# Reshaping a minibinder against the methyltransferase MT3445

The target is MT3445, an uncharacterized methyltransferase from Mycobacterium tuberculosis. Its binding site is built mostly of helices and loops, with aromatic side chains, accessible backbone and an aspartate-rich stretch.

Target sequence: MTCSRRDMSLSFGSAVGAYERGRPSYPPEAIDWLLPAAARRVLDLGAGTGKLTTRLVERGLDVVAVDPIPEMLDVLRAALPQTVALLGTAEEIPLDDNSVDAVLVAQAWHWVDPARAIPEVARVLRPGGRLGLVWNTRDERLGWVRELGEIIGRDGDPVRDRVTLPEPFTTVQRHQVEWTNYLTPQALIDLVASRSYCITSPAQVRTKTLDRVRQLLATHPALANSNGLALPYVTVCVRATLA

The starting 70-residue binder: SVDALVEQQARRSRLTPEQEARLRALMHRKTDQVARELGPEKAQSFALFFMRELFQDYGPDIDRGLARYE

The predicted pose of the binder on its target:
């Protein structure tokens, strides 16, 4: 018997790393738009493996990362050993009142409980502080990107997700940034292999799913003679100010 | 717990009772699989990871996301 609990443990453990390698970063324009001009200390709420955290640290900000999943924070700490990374939730943020200039939430706002999260975000923000929400969405106006979504699931549609931010937040504004994420075919394959569908499916289903992605990447006319993937994204941003 | 996570998400996403029941069944099935194979701590982490992933990929159209796993 060559398959064991240890094999499955390595599969899930390595899946978080592969998930990170395939996920996009965030374009500078989106980050500039989300942040207050004079921001110094920022909370990355739902930081995951630290894709947004990295962009914030590179700007010289004092960043605190919070996520409820220990395995995500393990990856984040390995990448950003000097960054404060805390286990916590949007509904019970492990920070003091009035301690940050901005709270940014990447990819995660649609699954928190806003009745509990809004008061907590307002609590940790300094007066006049900002809440910023950001989502990366693959741009399915290109055929091969749409076909990829048929295989692996589509990113949410933030335009159709009519996020509202109630009191004490005001001046809700929206912004979009179109950009291209360049990655290798192998990085995309690794991302797909790391998704829950693949890691919890029988081996035959997992192999078939991965082979469908490989076939798409190898044969789609738009990808002919490509050495890498130019994967178009739309980054959707929402911001509001604490009154 | 899985049930508490499902209840919280159902309120957040305003799921119908039918959607909530389907989500609960799916979450229990997948987290029980992970608990058997990798232990209860990994199953807890997986439940959070899976919920985040599912709603990131299918939040506006959760029926499609549920169907993919059914």
């Amino acid at each position: 018997m060559t398959c064991s609990r240890r094999d499955m443990s390595l599969s899930f453990g390595s899946a978080v790393g592969a998930y990170e390698r395939g996920r996009p970063s965030y374009p500078p324009e989106a980050i500039d738009w989300l942040l207050p001009a004079a921001a110094r200390r920022v909370l990355d709420l739902g930081a995951g493996t630290g894709k947004l955290t990295t962009r914030l640290v590179e700007r010289g900000l004092d960043v605190v990362a919070v996520d409820p999943i220990p395995e995500m924070l393990d990856v984040l700490r390995a990448a950003l050993p000097q960054t404060v990374a805390l286990l916590g939730t949007a509904e019970e943020i492990p920070l003091d009142d009035n301690s940050v200039d901005a709270v940014l939430v990447a990819q995660a706002w649609h699954w928190v409980d806003p009745a509990r999260a809004i008061p907590e975000v307002a609590r940790v923000l300094r007066p006049g502080g900002r809440l910023g929400l950001v989502w990366n969405t693959r741009d399915e106006r290109l055929g091969w990107v749409r076909e990829l979504g048929e295989i692996i699931g589509r990113d949410g549609d933030p335009v159709r997700d009519r996020v509202t931010l109630p009191e004490p937040f005001t001046t809700v504004q929206r912004h979009q940034v179109e950009w291209t994420n360049y990655l290798t075919p192998q990085a995309l394959i690794d991302l797909v292999a790391s998704r829950s569908y693949c890691i919890t499916s029988p081996a035959q289903v997992r192999t078939k799913t991965l082979d469908r992605v490989r076939q798409l990447l190898a044969t789609h006319p738009a990808l002919a003679n490509s050495n890498g993937l130019a994967l178009p994204y739309v980054t959707v941003c929402v911001r509001a100010t604490l009154a | 717990s899985v049930d508490a996570l499902v209840e919280q998400q159902a309120r957040r996403s305003r799921l119908t009772p039918e959607q909530e029941a389907r989500l609960r069944a799916l979450m229990h099935r997948k987290t029980d699989q992970v608990a058997r194979e990798l232990g209860p701590e990994k199953a807890q982490s997986f439940a959070l990871f899976f919920m985040r992933e599912l709603f990131q990929d299918y939040g506006p159209d959760i029926d499609r996301g549920l169907a993919r796993y059914e």

All structures and binding outcomes here are computed predictions, not measurements.

## Trial 1

Glutamate in place of Arg68, in the binder's fourth helix, is predicted to stabilize binding and becomes the running best. The arginine hydrogen-bonds to the target's Ile151 backbone and lies against Ile152 and Tyr197; glutamate merely grazes Val205 and Thr209. These sparser contacts do not explain the gain.

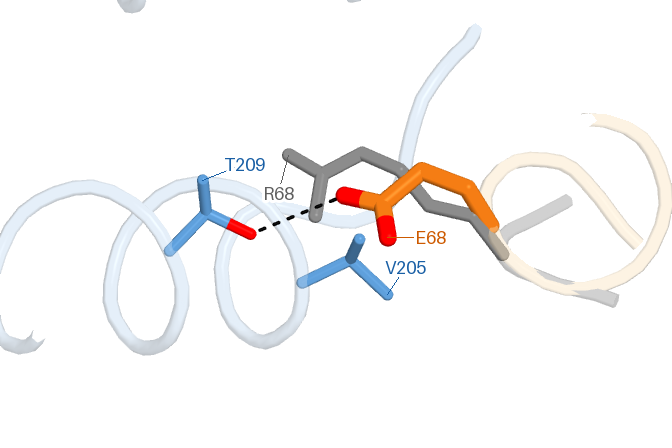
Glutamate (orange) in place of Arg68 (gray) near target Val205 and Thr209 (blue), with the old binder overlaid on the new pose. In every panel, a dashed line is a polar contact in that particular model; the text follows the consensus of the predictions, so the two can differ.

## Trial 2

With isoleucine in place of Tyr58 and leucine in place of Tyr69, predicted association is disfavored, so the running best stands. Position 58, in helix 3, loses its packing around target Ile152 and Gly153 and its hydrogen bond to Arg195. Leu69 meets target Tyr197, and the pose shifts. Losing Tyr58 is a plausible cause, though not isolated.

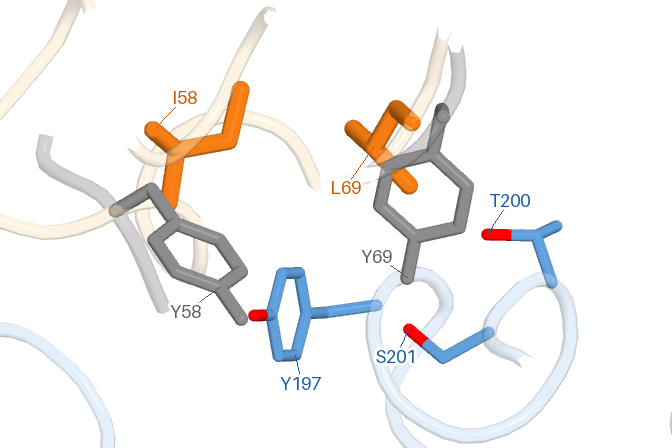
Isoleucine and leucine in place of Tyr58 and Tyr69, with target Tyr197, Thr200 and Ser201 and the old binder overlaid.

## Trial 3

Isoleucine in place of Leu38 and leucine in place of Ser45 are predicted to make a far poorer binder and are dropped. Leu38, in helix 2, rests against target Arg5, Met8 and Ser9; Ser45, in helix 3, touches target Phe12 and hydrogen-bonds to Glu71. A leucine side chain cannot make that bond, but the variant cannot be placed reliably enough to establish a cause.

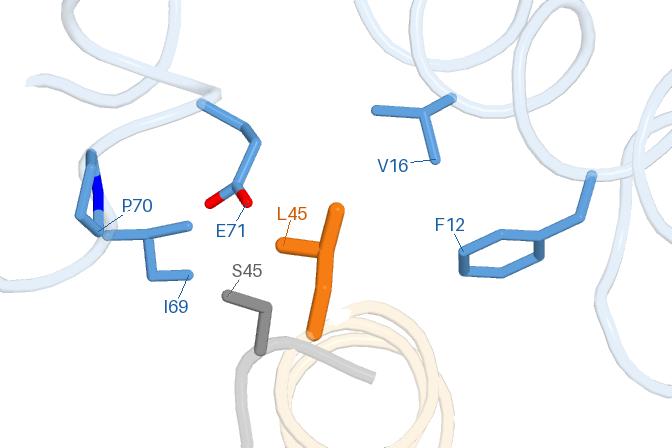
Leucine in place of Ser45, with target Phe12, Ile69 and Glu71.

## Trial 4

The variant with aspartate in place of Glu37 and tyrosine in place of Glu53 is expected to bind about as well, and is not kept. Asp37 preserves the contacts with target Arg5 and Met8. Glu53 leans on target Arg195, while tyrosine adds hydrogen bonds to the backbone from Ser194 to Ser196. Packing lost elsewhere may offset these.

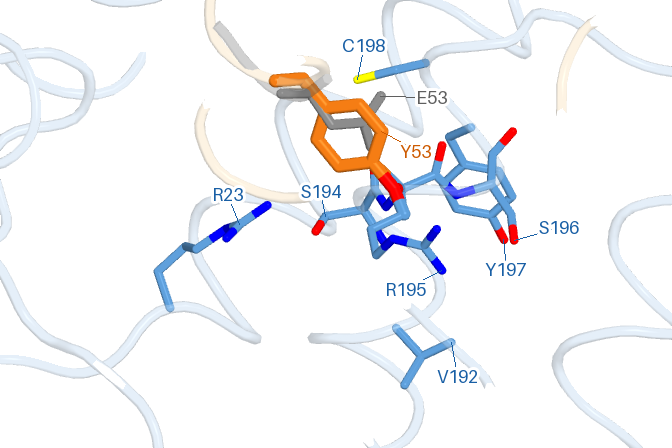
Tyrosine in place of Glu53, with target Ser194, Arg195 and Ser196.

## Trial 5

Tyrosine in place of Arg14, with isoleucine in place of Leu48, weakens predicted binding, and neither is retained. Loop position 14 escapes a like-charge encounter with target Arg162 but also stops packing there. Ile48 still meets target Pro68 and Ile69, although its beta-branched shape may suit helix 3 less well.

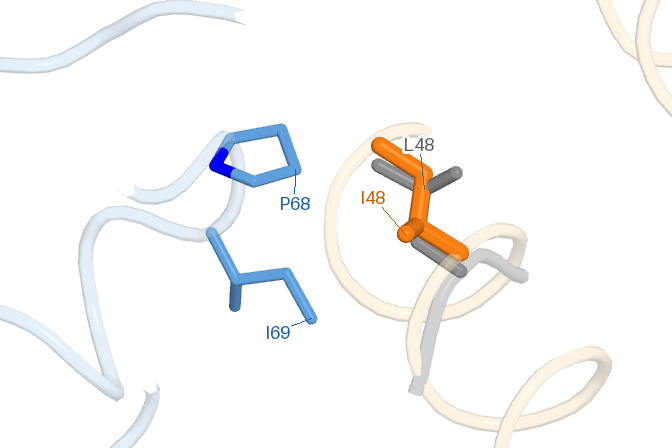
Isoleucine in place of Leu48, with target Pro68 and Ile69.

## Trial 6

Relative to the running best, glutamate in place of Arg12 weakens the modelled association and is discarded. From helix 1, arginine hydrogen-bonds to the backbone of target Trp109 and Val112. Glutamate still touches target Pro114, but cannot donate those bonds and brings negative charge near Asp113. Both effects probably contribute.

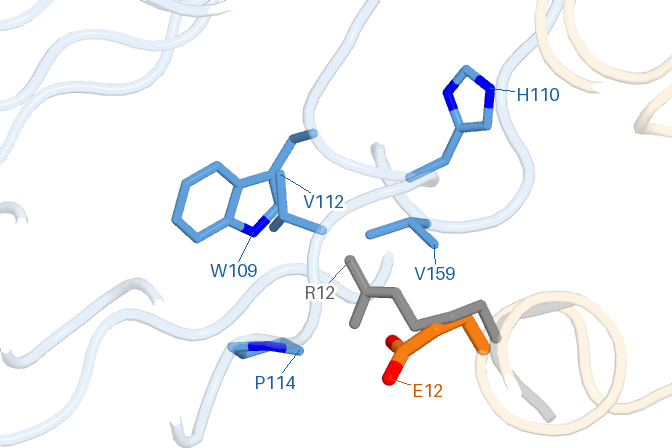
Glutamate in place of Arg12, with target Trp109, Val112 and Pro114.

## Trial 7

Leucine in place of both Gln8 and Gln56 is computed to stabilize binding, giving a new running best. Position 8, in helix 1, trades a hydrogen bond to the target's Trp111 backbone for packing against Val112. Position 56, in helix 3, releases target Tyr19 and bonds backbone to backbone with Gly156. Binder Arg11 also regains a salt bridge to target Asp113. Nonpolar side chains may fit better here, but neither change is tested alone.

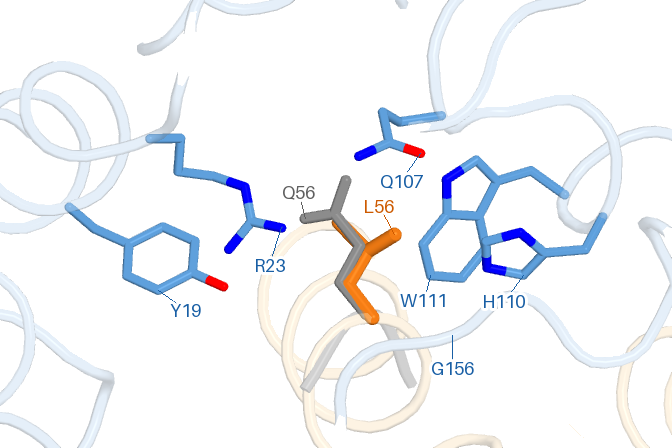
Leucine in place of Gln56, with target Tyr19, Gln107, His110 and Gly156.

## Trial 8

With aspartate in place of Pro60, predicted association is on par with the running best, which stays. This loop proline lies along target Arg154 to Gly156. Aspartate contacts only Gly156 but adds a main-chain hydrogen bond, perhaps an even trade.

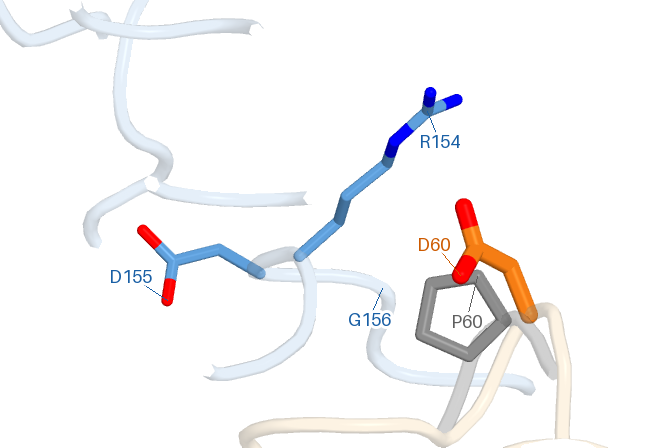
Aspartate in place of Pro60, with target Arg154, Asp155 and Gly156.

## Trial 9

Methionine in place of Arg12 is predicted to leave a poorer binder and is set aside. It keeps the contacts with target Pro114, Val159 and Arg162 but loses the hydrogen bonds to the Trp109 and Val112 backbone. Since even a neutral replacement costs something, arginine's charged, hydrogen-donating tip seems to matter.

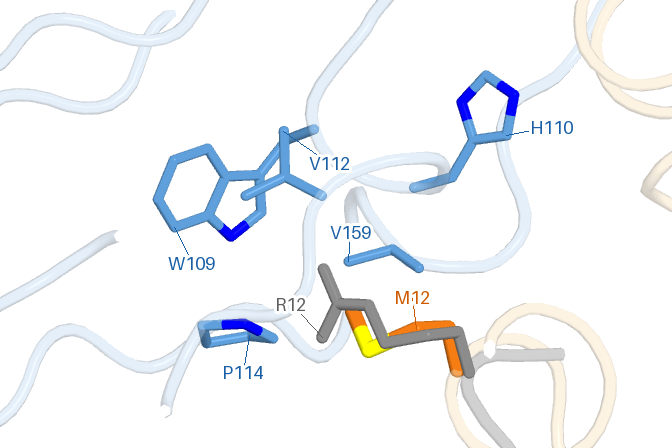
Methionine in place of Arg12, with target Trp109, Val112, Pro114 and Val159.

## Trial 10

All told, the variant with tyrosine in place of Leu38 and asparagine in place of Arg64 binds much the same in the prediction, and is not adopted. Position 38 moves from target Met8 and Ser9 to Ser11. In helix 4, the shorter Asn64 gives up hydrogen bonds to the target backbone from Gly149 to Ile151, suggesting these are dispensable or compensated.

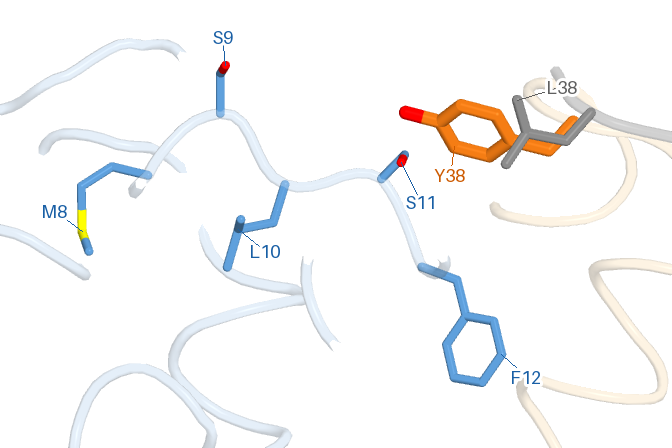
Tyrosine in place of Leu38, with target Met8, Ser9 and Ser11.

## Trial 11

Tyrosine in place of Arg14, with asparagine in place of Phe55, weakens computed binding; the running best holds. Tyr14 keeps packing against target Arg162, but binder Arg12 loses its backbone bond there. In helix 3, Asn55 hydrogen-bonds to target His110, which phenylalanine only brushes. Both variants carrying Tyr14 lose that Arg12 bond, which is suggestive, though each includes another change.

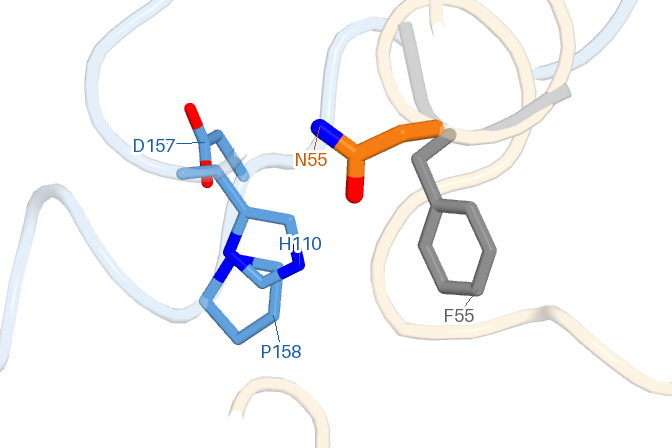
Asparagine in place of Phe55, with target His110, Asp157 and Pro158.

## Trial 12

Glutamate in place of Asp57 leaves the modelled association essentially unaltered and is not carried forward. The longer helix 3 side chain keeps the salt bridge to target Arg195 and adds others to Arg23 and Arg138. It also approaches target Asp155, where repulsion may cancel the benefit.

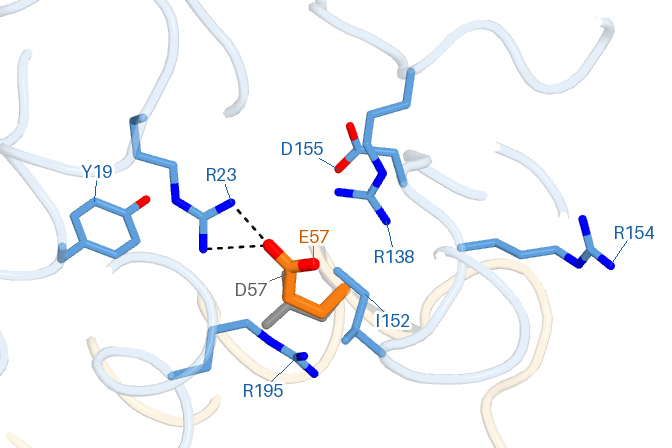
Glutamate in place of Asp57, with target Arg23, Arg138, Asp155 and Arg195.

## Trial 13

Tryptophan in place of Ser45 and methionine in place of Tyr69 are predicted to destabilize binding severely, and are rejected. Beforehand, Ser45 contacts target Phe12 and Glu71, and Tyr69 meets target Tyr197; afterwards, no trustworthy arrangement emerges. Together with trial 3, this hints that position 45 has little room for bulk.

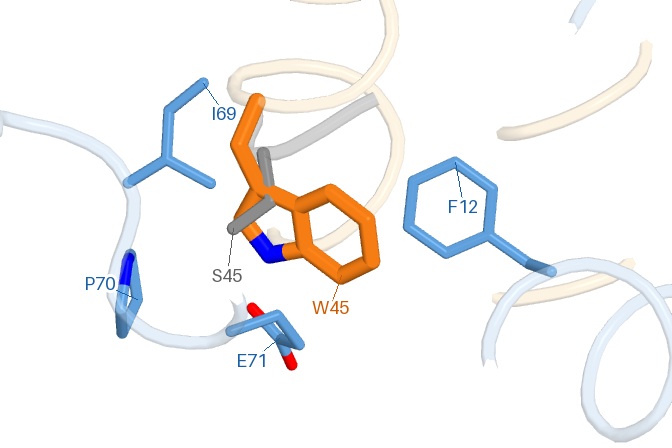
Tryptophan in place of Ser45, with target Phe12, Pro70 and Glu71.

## Trial 14

With tryptophan in place of Lys42 and glutamine in place of Pro60, predicted association is slightly favored, and this becomes the running best. Position 42, in helix 3, exchanges a salt bridge with target Glu71 for packing against Ser9. Where proline only packs, Gln60 hydrogen-bonds to the backbone of target Gly156 and Asp157. Either change could supply the small gain.

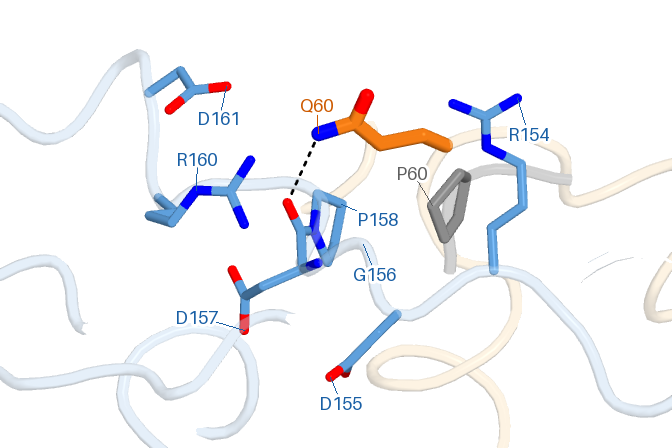
Glutamine in place of Pro60, with target Gly156, Asp157 and Pro158.

## Trial 15

Arginine in place of Glu41 and serine in place of Gln60 are predicted to give a far poorer binder, so both are dropped. Reversing the charge at position 41, in helix 3, removes a salt bridge to target Arg5. Serine loses the bonds to target Gly156 and Asp157 and only skims that loop. Loosening separate anchors together may explain the large drop.

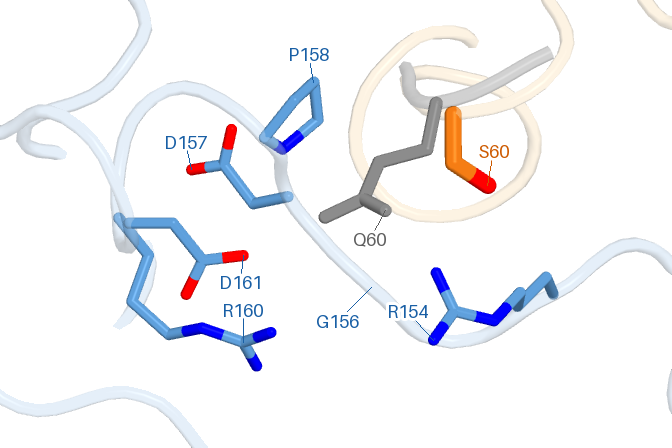
Serine in place of Gln60, with target Arg154, Gly156 and Pro158.

## Trial 16

The variant with histidine in place of Arg12 and glutamine in place of Leu56 is expected to bind far more weakly, and is not kept. Histidine packs broadly and retains the bond to target Val112, but swaps the one to Trp109 for His110. Gln56 bonds to target Asp155 while losing His110, Gly156 and Asp157. Earlier trials make both changes suspect, though the contacts alone do not explain so large a loss.

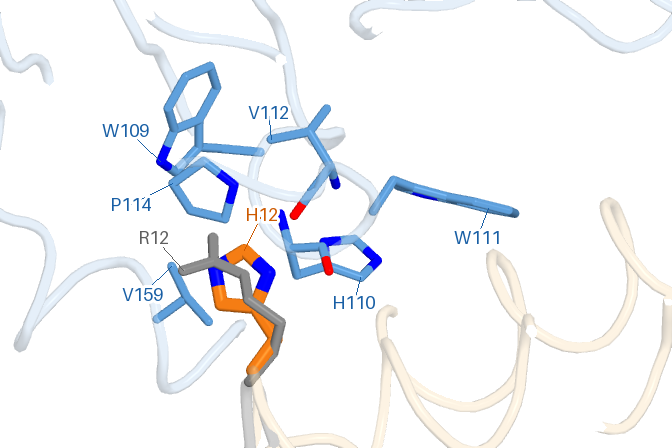
Histidine in place of Arg12, with target Trp109, His110 and Val112.

## What this target wants

The overall best design comes from trial 14: SVDALVELQARRSRLTPEQEARLRALMHRKTDQVARELGPEWAQSFALFFMRELFLDYGQDIDRGLAEYE

It carries Leu8, Trp42, Leu56, Gln60 and Glu68, and is predicted to bind far better than the start, with a confidently modelled interface.

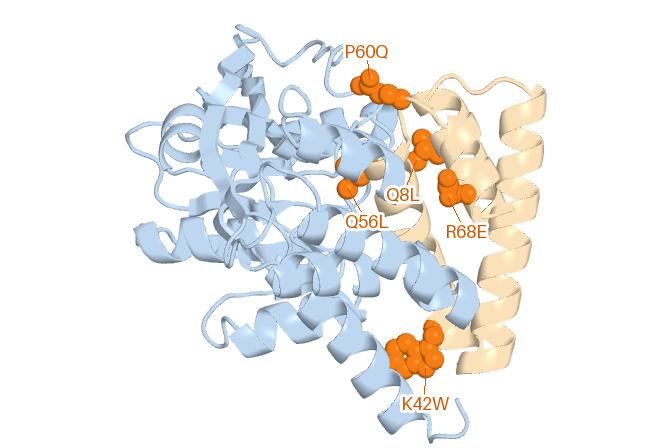
The final complex, with the target pale blue, the binder pale orange and the changed side chains as orange spheres.

The predictions most clearly favor arginine at binder position 12, donating hydrogen bonds to the target's Trp109 and Val112 backbone. Nearby, binder Leu8 packs against target Val112, and Arg11 pairs with target Asp113.

Helix 3 supplies much of the remaining interface. On the evidence of paired changes, the predictions favor an acid at 41 facing target Arg5, a small polar residue at 45 facing Glu71, leucine at 56 against Gln107 and His110, and tyrosine at 58 beside Ile152. Just beyond, glutamine at 60 suits the target backbone at Gly156 and Asp157. Binder Leu48 and Phe49 provide hydrophobic packing, and either acid serves at 57 opposite target Arg195.

The predictions argue against replacing Arg12 and, less certainly, against bulk at 45, positive charge at 41 or tyrosine at 14. They prefer glutamate to arginine at 68 for no evident structural reason, and extra hydrogen bonds or salt bridges do not by themselves ensure better predicted binding.